Client: The target is a SpoIIAA-like protein from Hymenobacter, with this sequence: MPTQLTNGFGKVYLTIDYDAANQWVYNDWIGYQTYTGIIAGADACLLPLREHACSCLLNDNRRVIGPWDHAVEWIVTNWANRAAEQGLTHFAHVASPDSLAAHSAEAMHLGIGGRLQMRMFGDMAQAQSWLRAARLGAVEKQVV

My starting design is a 66-residue minibinder: MEEELEKLKRKVIARFGVPEEEVEKMMDYARKHYSEKLQRQFVRAFQIILDEGLEGDFRLILKDMQ

A model of the two together, with the target as the first chain:
């Protein structure tokens, strides 16, 4: 049951969906991302992460237009701690190389540090492969 | 690159009637924080936003760029 968040003109700027087959939450961000929209979206995706006891997030910025530098400090100082505390371990971030959105994401990556494993990808398939490998590693470790 | 930032500024002022000073702050943000390559993408990004009517409340965008 995907969640859609809309801006003040009724345009969807974020879709949040739990992928049960792959066991990750998928965020598809669309267009320009305001500060308040990012806060709302980042908080909203914590719900399915908690509800499904999900440790993996696939965060897609391929359709983001323009920068989101303005939200980086809040993500780093507030959201990342709460996400990690509730069990997020792997954060795959997809953005077009050399884009403004990728530039914002580099600042976020640096600020998050080791609180959770964040990796940036220019290729969706590589991001998905990394998250699948993380899941397989977790299952193998539990058996031992 | 200055020509492209000036053109974007004029388009924003004409479309929304916002004070030139506030739009100049938006352009100054881009000059301060981005390489010439990223400034070109900034201009293109906001041209797309304006052309497709995706801006929402543009004063929120101006606030973000401070």
């Amino acid at each position: 049951m995907p969640t859609q968040l809309t801006n003040g003109f009724g345009k969807v700027y974020l879709t949040i969906d739990y992928d049960a087959a792959n066991q990750w939450v998928y965020n598809d961000w669309i267009g320009y991302q305001t500060y308040t929209g990012i806060i709302a979206g980042a908080d909203a995706c914590l719900l399915p992460l908690r509800e499904h006891a999900c440790s993996c997030l696939l965060n897609d910025n391929r359709r983001v237009i323009g920068p989101w530098d303005h939200a980086v400090e809040w993500i780093v100082t507030n959201w990342a701690n709460r996400a990690a505390e509730q069990g997020l371990t792997h954060f795959a971030h997809v953005a077009s190389p050399d884009s403004l959105a990728a530039h914002s994401a580099e600042a976020m990556h640096l600020g998050i540090g080791g609180r959770l494993q964040m990796r940036m990808f220019g290729d969706m398939a590589q991001a998905q492969s990394w998250l699948r490998a993380a899941r397989l590693g977790a299952v193998e470790k539990q058996v031992v | 690159m200055e020509e492209e930032l000036e053109k974007l500024k004029r388009k924003v002022i004409a479309r929304f009637g916002v004070p030139e000073e506030e739009v100049e702050k938006m352009m100054d943000y881009a000059r301060k924080h981005y390489s010439e390559k990223l400034q070109r993408q900034f201009v293109r990004a906001f041209q797309i936003i304006l052309d497709e009517g995706l801006e929402g409340d543009f004063r929120l965008i101006l606030k973000d760029m401070q």

Where does it sit?

Consultant: The site is mostly loops, with adjoining helices. The target offers nonpolar surface at Y32, I65, P67 and L100, alongside polar K11, D69, H70 and D98. The binder meets it mainly through helices 3 and 4 and nearby loops. The structures are computed rather than measured, so every effect on binding is a prediction.

Client: Call the best design so far the parent. What does the binder mutation A45->T do?

Consultant: It is expected to make little difference, so the parent stays. In helix 3, alanine only grazes target I65 and G66. Threonine rests against I65, but binder K37 stops packing against target D98, perhaps an even trade.

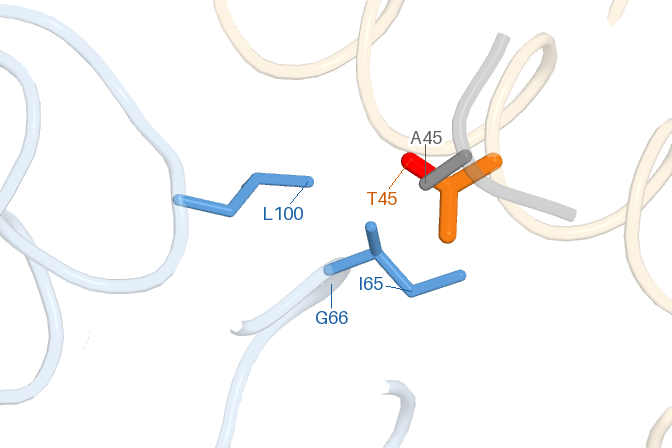
A45->T near target I65, G66 and L100, with the old side chain gray, the new one orange and target residues blue. Here and below, any dashes link polar atoms that lie close in one sampled model; a bond that most other predictions lack is treated as absent in the text.

Client: What about Q41->E with I61->K?

Consultant: The pair is predicted to be neutral and is not kept. Binder Q41 hydrogen-bonds to the target backbone at D98 and L100, whereas glutamate bonds at G66 and L100. In helix 4, lysine retains isoleucine's packing against target Y32 and adds hydrogen bonds to Y32, H70 and the P67 backbone. However, the binder shifts, and its Y29 and Y34 lose their bonds to target D69.

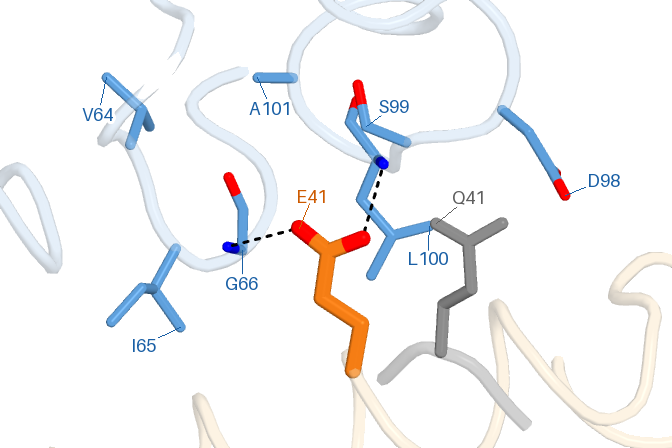
Q41->E beside target G66, D98, S99 and L100.

Client: And Y34->E with K37->H?

Consultant: That is a large predicted loss. In the parent, loop residue Y34 lies against target P67, L100 and H103 and hydrogen-bonds to D69, while binder K37 forms a salt bridge with target D98. The mutant cannot be placed reliably. Losing both the ring and the positive charge is a plausible cause, but their shares are unknown.

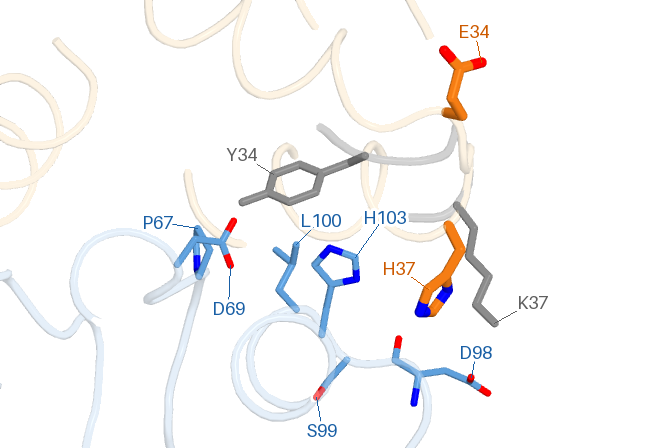
Y34->E and K37->H overlaid on the parent's pose, with target P67, D69, D98, L100 and H103.

Client: How does Q41->W with A45->V fare?

Consultant: It is expected to hurt. Tryptophan lies along target S96, D98 and S99 and bonds to the P97 and D98 backbone, giving up glutamine's bond to L100. Valine, like alanine, makes only glancing contact. Binder F46 and I49 both leave target Y32, which may outweigh the new contacts.

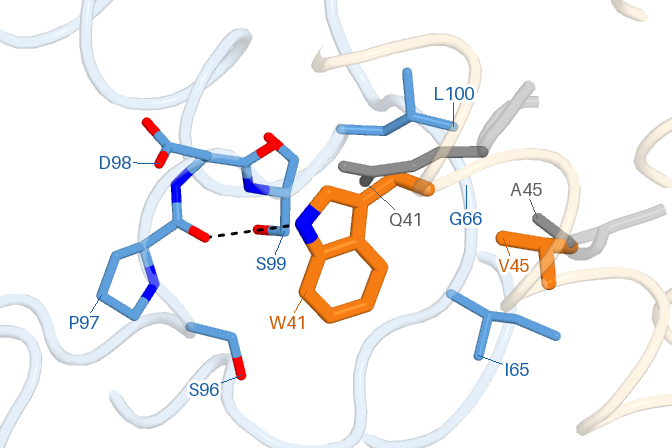
Q41->W and A45->V among target I65, G66, S96, D98 and L100.

Client: What happens with Y34->R alone?

Consultant: A predicted loss. Arginine holds none of tyrosine's contacts, even with acidic target D69. The binder moves, and its L38 loses packing against target L100. This suggests that a flat ring suits the patch better than a flexible, charged chain.

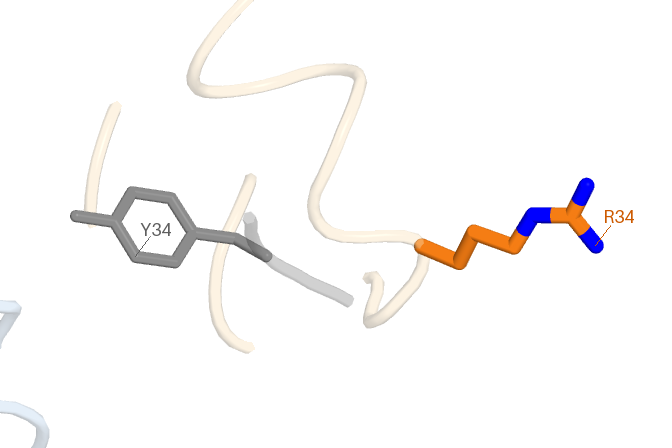
Y34->R, with the parent overlaid on the mutant's pose and no target residue near enough to draw.

Client: And I61->V, in helix 4?

Consultant: The mutation is expected to hurt. Valine still meets target Y32, but binder D64 loses its hydrogen bond to that tyrosine, and binder Y34 and M65 come off target P67. One carbon fewer may alter how the neighbors settle.

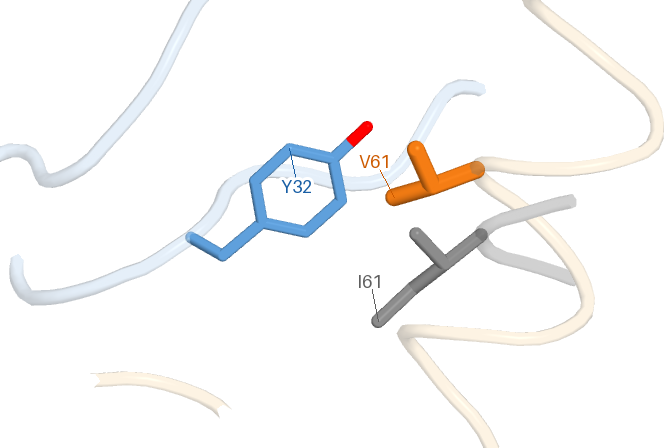
I61->V next to target Y32.

Client: What does I49->G do?

Consultant: It brings a large predicted loss. Isoleucine nestles against target Y32 and I65, and with glycine no dependable binding arrangement emerges. Glycine removes the hydrophobic side chain and tends to destabilize helices, so both the interface and helix 3 may suffer.

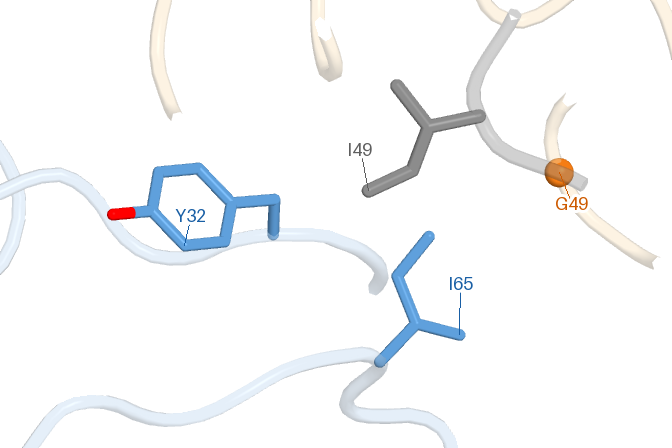
I49->G beside target Y32 and I65.

Client: Suppose I combine I48->S with D64->Q.

Consultant: The prediction is a loss. Binder I48 brushes target I65, while serine has no lasting contact. Binder D64 hydrogen-bonds to target Y32 and leans on H70, while glutamine merely skims D69 and H70. The whole binder also shifts, and neither mutation can be blamed alone.

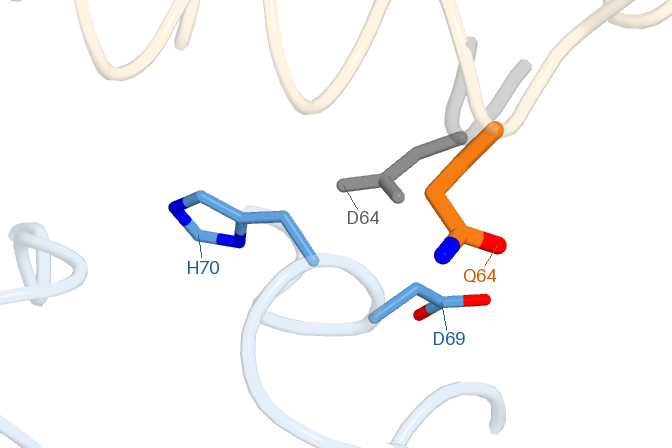
D64->Q near target D69 and H70, with the parent overlaid on the mutant's pose.

Client: What about G56->Y with D57->V?

Consultant: Together they are expected to hurt badly. Both original residues, in helix 4, only graze target F9, and the mutant has no trustworthy placement. Such light contacts do not explain so large an effect.

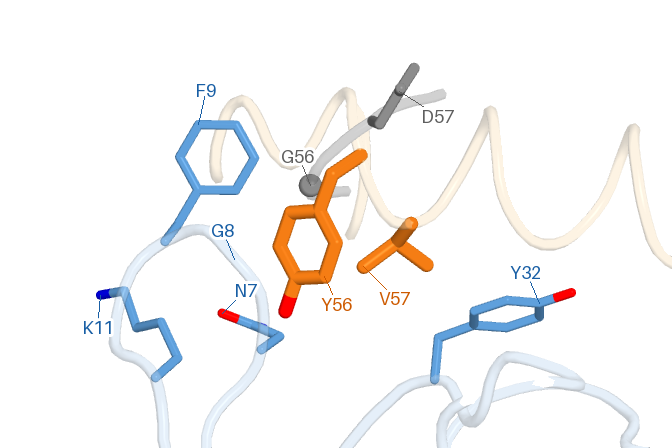
G56->Y and D57->V overlaid on the parent's pose, near target N7, F9, K11 and Y32.

Client: And L38->I, in helix 3?

Consultant: Essentially no change is predicted, so the starting design remains the parent. Leucine touches target L100 and H103, and isoleucine keeps only H103. Binder F42 picks up target L100, which may compensate.

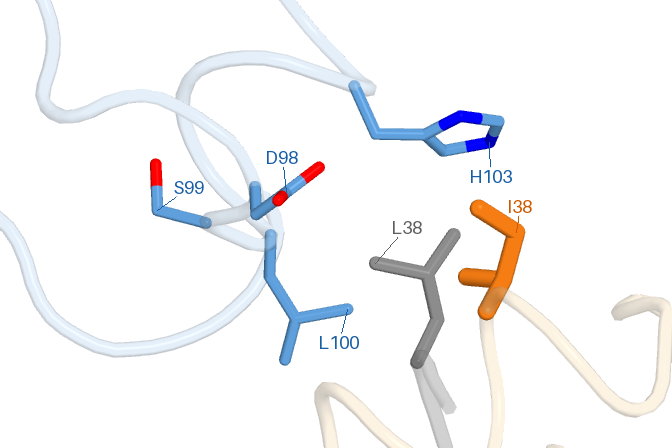
L38->I with target D98, S99, L100 and H103.

Client: How about D57->E?

Consultant: That is a predicted gain, and this mutant becomes the parent. Where aspartate hardly reaches target F9, glutamate lies against it and hydrogen-bonds to N7. The extra methylene probably supplies reach without changing the charge. The backbone of binder A45 and I49 also gains bonds to target Y32, although some packing elsewhere is lost.

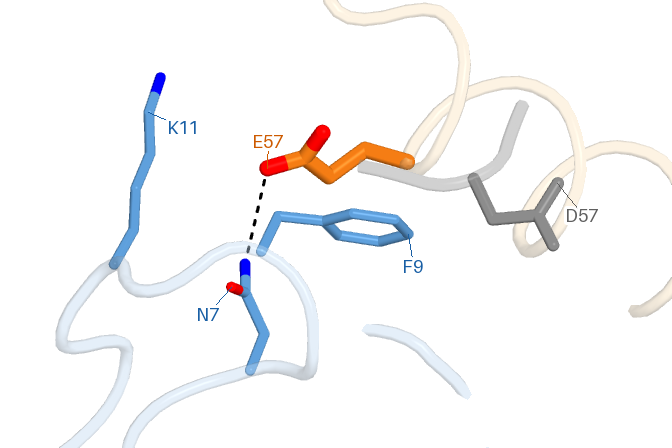
D57->E beside target N7, F9 and K11.

Client: On that parent, what do Y34->K and L54->W do?

Consultant: They give a large predicted loss. In the parent, Y34 contacts target D69, L100 and H103, and loop residue L54 rests on target Y32. The mutant's position is too uncertain to read contacts from. The result fits the earlier losses with charged residues at binder position 34, but the bulky tryptophan could also contribute.

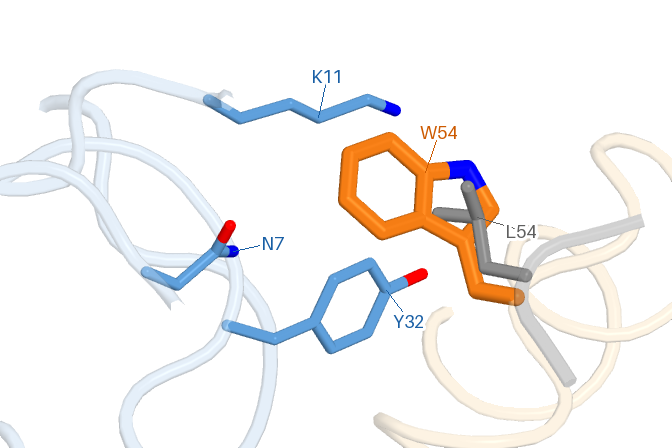
L54->W overlaid on the parent's pose, with target N7, K11 and Y32.

Client: What about Q41->E with R44->E?

Consultant: This pair is expected to help, and both mutations join E57 in the parent. Binder E41 trades glutamine's backbone bond at target D98 for one at G66 and keeps the one at L100. A carboxylate is well suited to accepting bonds from exposed loop NH groups. Binder E44 lies against target I65, where arginine had no stable partner. The binder shifts, bringing its A45, I48 and E52 onto target I65, Y32 and F9, respectively, and giving up bonds to D69. Since Q41->E was also in a neutral pair, the credit belongs to the combination.

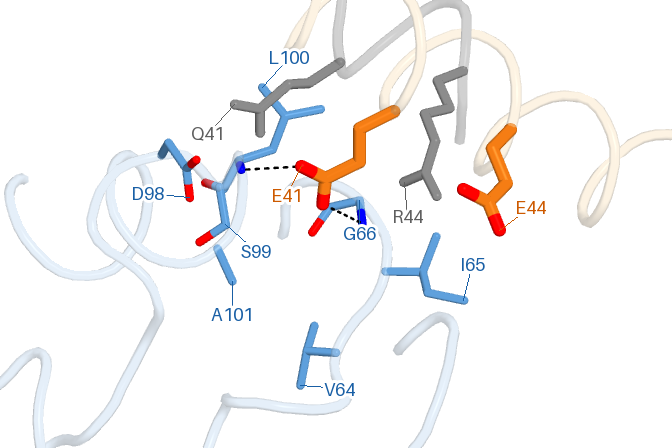
Q41->E and R44->E with target I65, G66, D98 and L100.

Client: And A45->R?

Consultant: A large loss is predicted. Arginine touches target I65, as alanine now does, but the binder is displaced. Its E41 loses target G66 and its E44 loses target I65, although bonds to D69 return. The long, charged chain probably fits poorly where helix 3 lies close to the target loop.

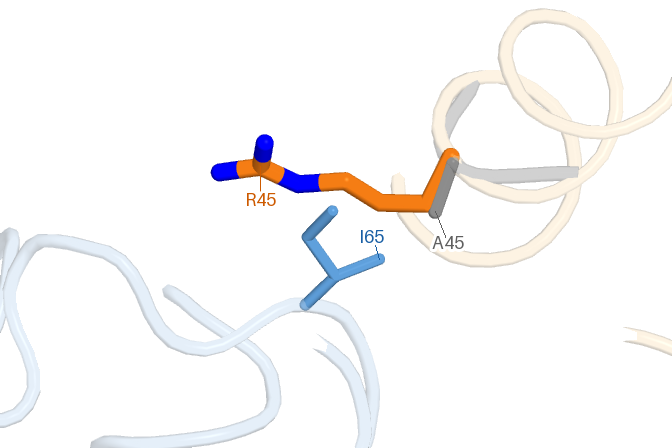
A45->R beside target I65, with the parent overlaid on the mutant's pose.

Client: What does A45->W do?

Consultant: It is expected to hurt. Tryptophan sits on target G66 and P67 instead of I65. Binder E41 stops packing against target G66, and binder I49 and E57 lose packing and a hydrogen bond, respectively, with target Y32. Bulk here seems to disturb the surrounding fit.

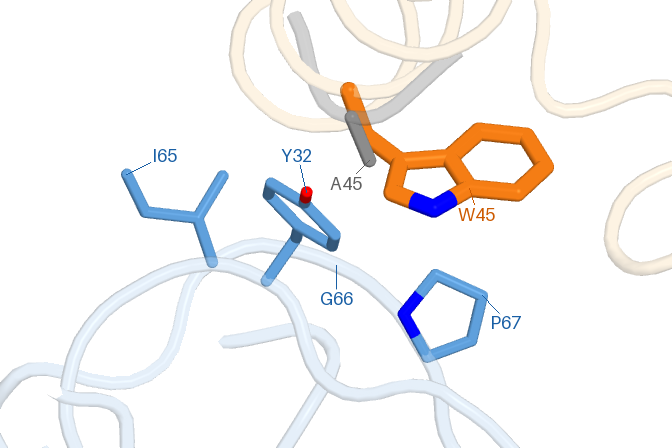
A45->W among target Y32, I65, G66 and P67.

Client: How does D64->F fare?

Consultant: It gives a predicted gain and is carried forward. In this parent, aspartate touches only target H70, whereas phenylalanine covers both D69 and H70. The ring probably offers a broader packing surface while removing a negative charge near acidic D69. Binder E52 also gains a salt bridge to target K11.

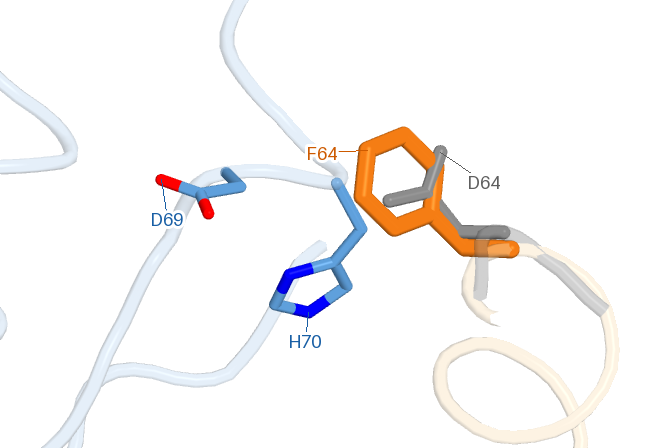
D64->F beside target D69 and H70.

Client: And L54->E?

Consultant: That is expected to hurt greatly. Leucine only brushes target F9 and T34, and glutamate makes no persistent contact. Binder F64 loses target H70, though binder L60 gains it. These changes hardly explain the size of the loss; perhaps leucine helps shape the loop between helices 3 and 4.

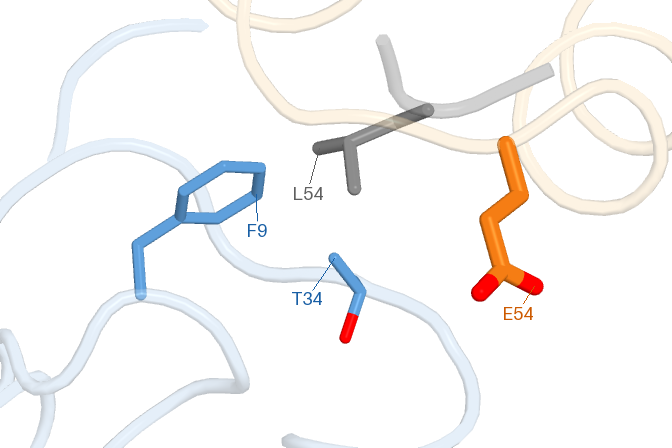
L54->E near target F9 and T34.

Client: Which design is best overall?

Consultant: The one carrying Q41->E, R44->E, D57->E and D64->F. It is a large predicted gain over the start, with a confidently modeled interface. Its sequence is: MEEELEKLKRKVIARFGVPEEEVEKMMDYARKHYSEKLQREFVEAFQIILDEGLEGEFRLILKFMQ

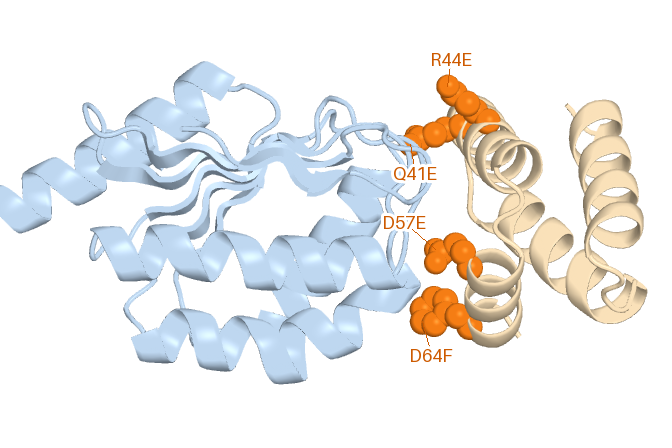
The final complex, with the target pale blue, the binder pale orange and side chains that differ from the start as orange spheres.

Client: So what does this target want from a binder?

Consultant: On helix 3, the predictions favor glutamates at 41 and 44 together, the first bridging the target backbone at G66 and L100, the second lying against I65. Binder K37 supplies a positive charge for target D98, and position 38 takes leucine or isoleucine near target H103. Position 45 is best kept small against target I65, while hydrophobic binder I48 and I49 cover target Y32, and binder E52 pairs with target K11.

On helix 4, they favor glutamate at 57, which in the final model hydrogen-bonds to target Y32, H70 and the Y35 backbone rather than N7. They also favor isoleucine over valine at 61, and an aromatic ring at 64 against target D69 and H70. In the binder's loops, they favor keeping L54, and keeping Y34 against target L100.

They argue against arginine at 34, bulk at 45, glycine at 49 and glutamate at 54. Other charges at 34, and tyrosine at 56 with valine at 57, also look risky, though that evidence comes only from paired mutations.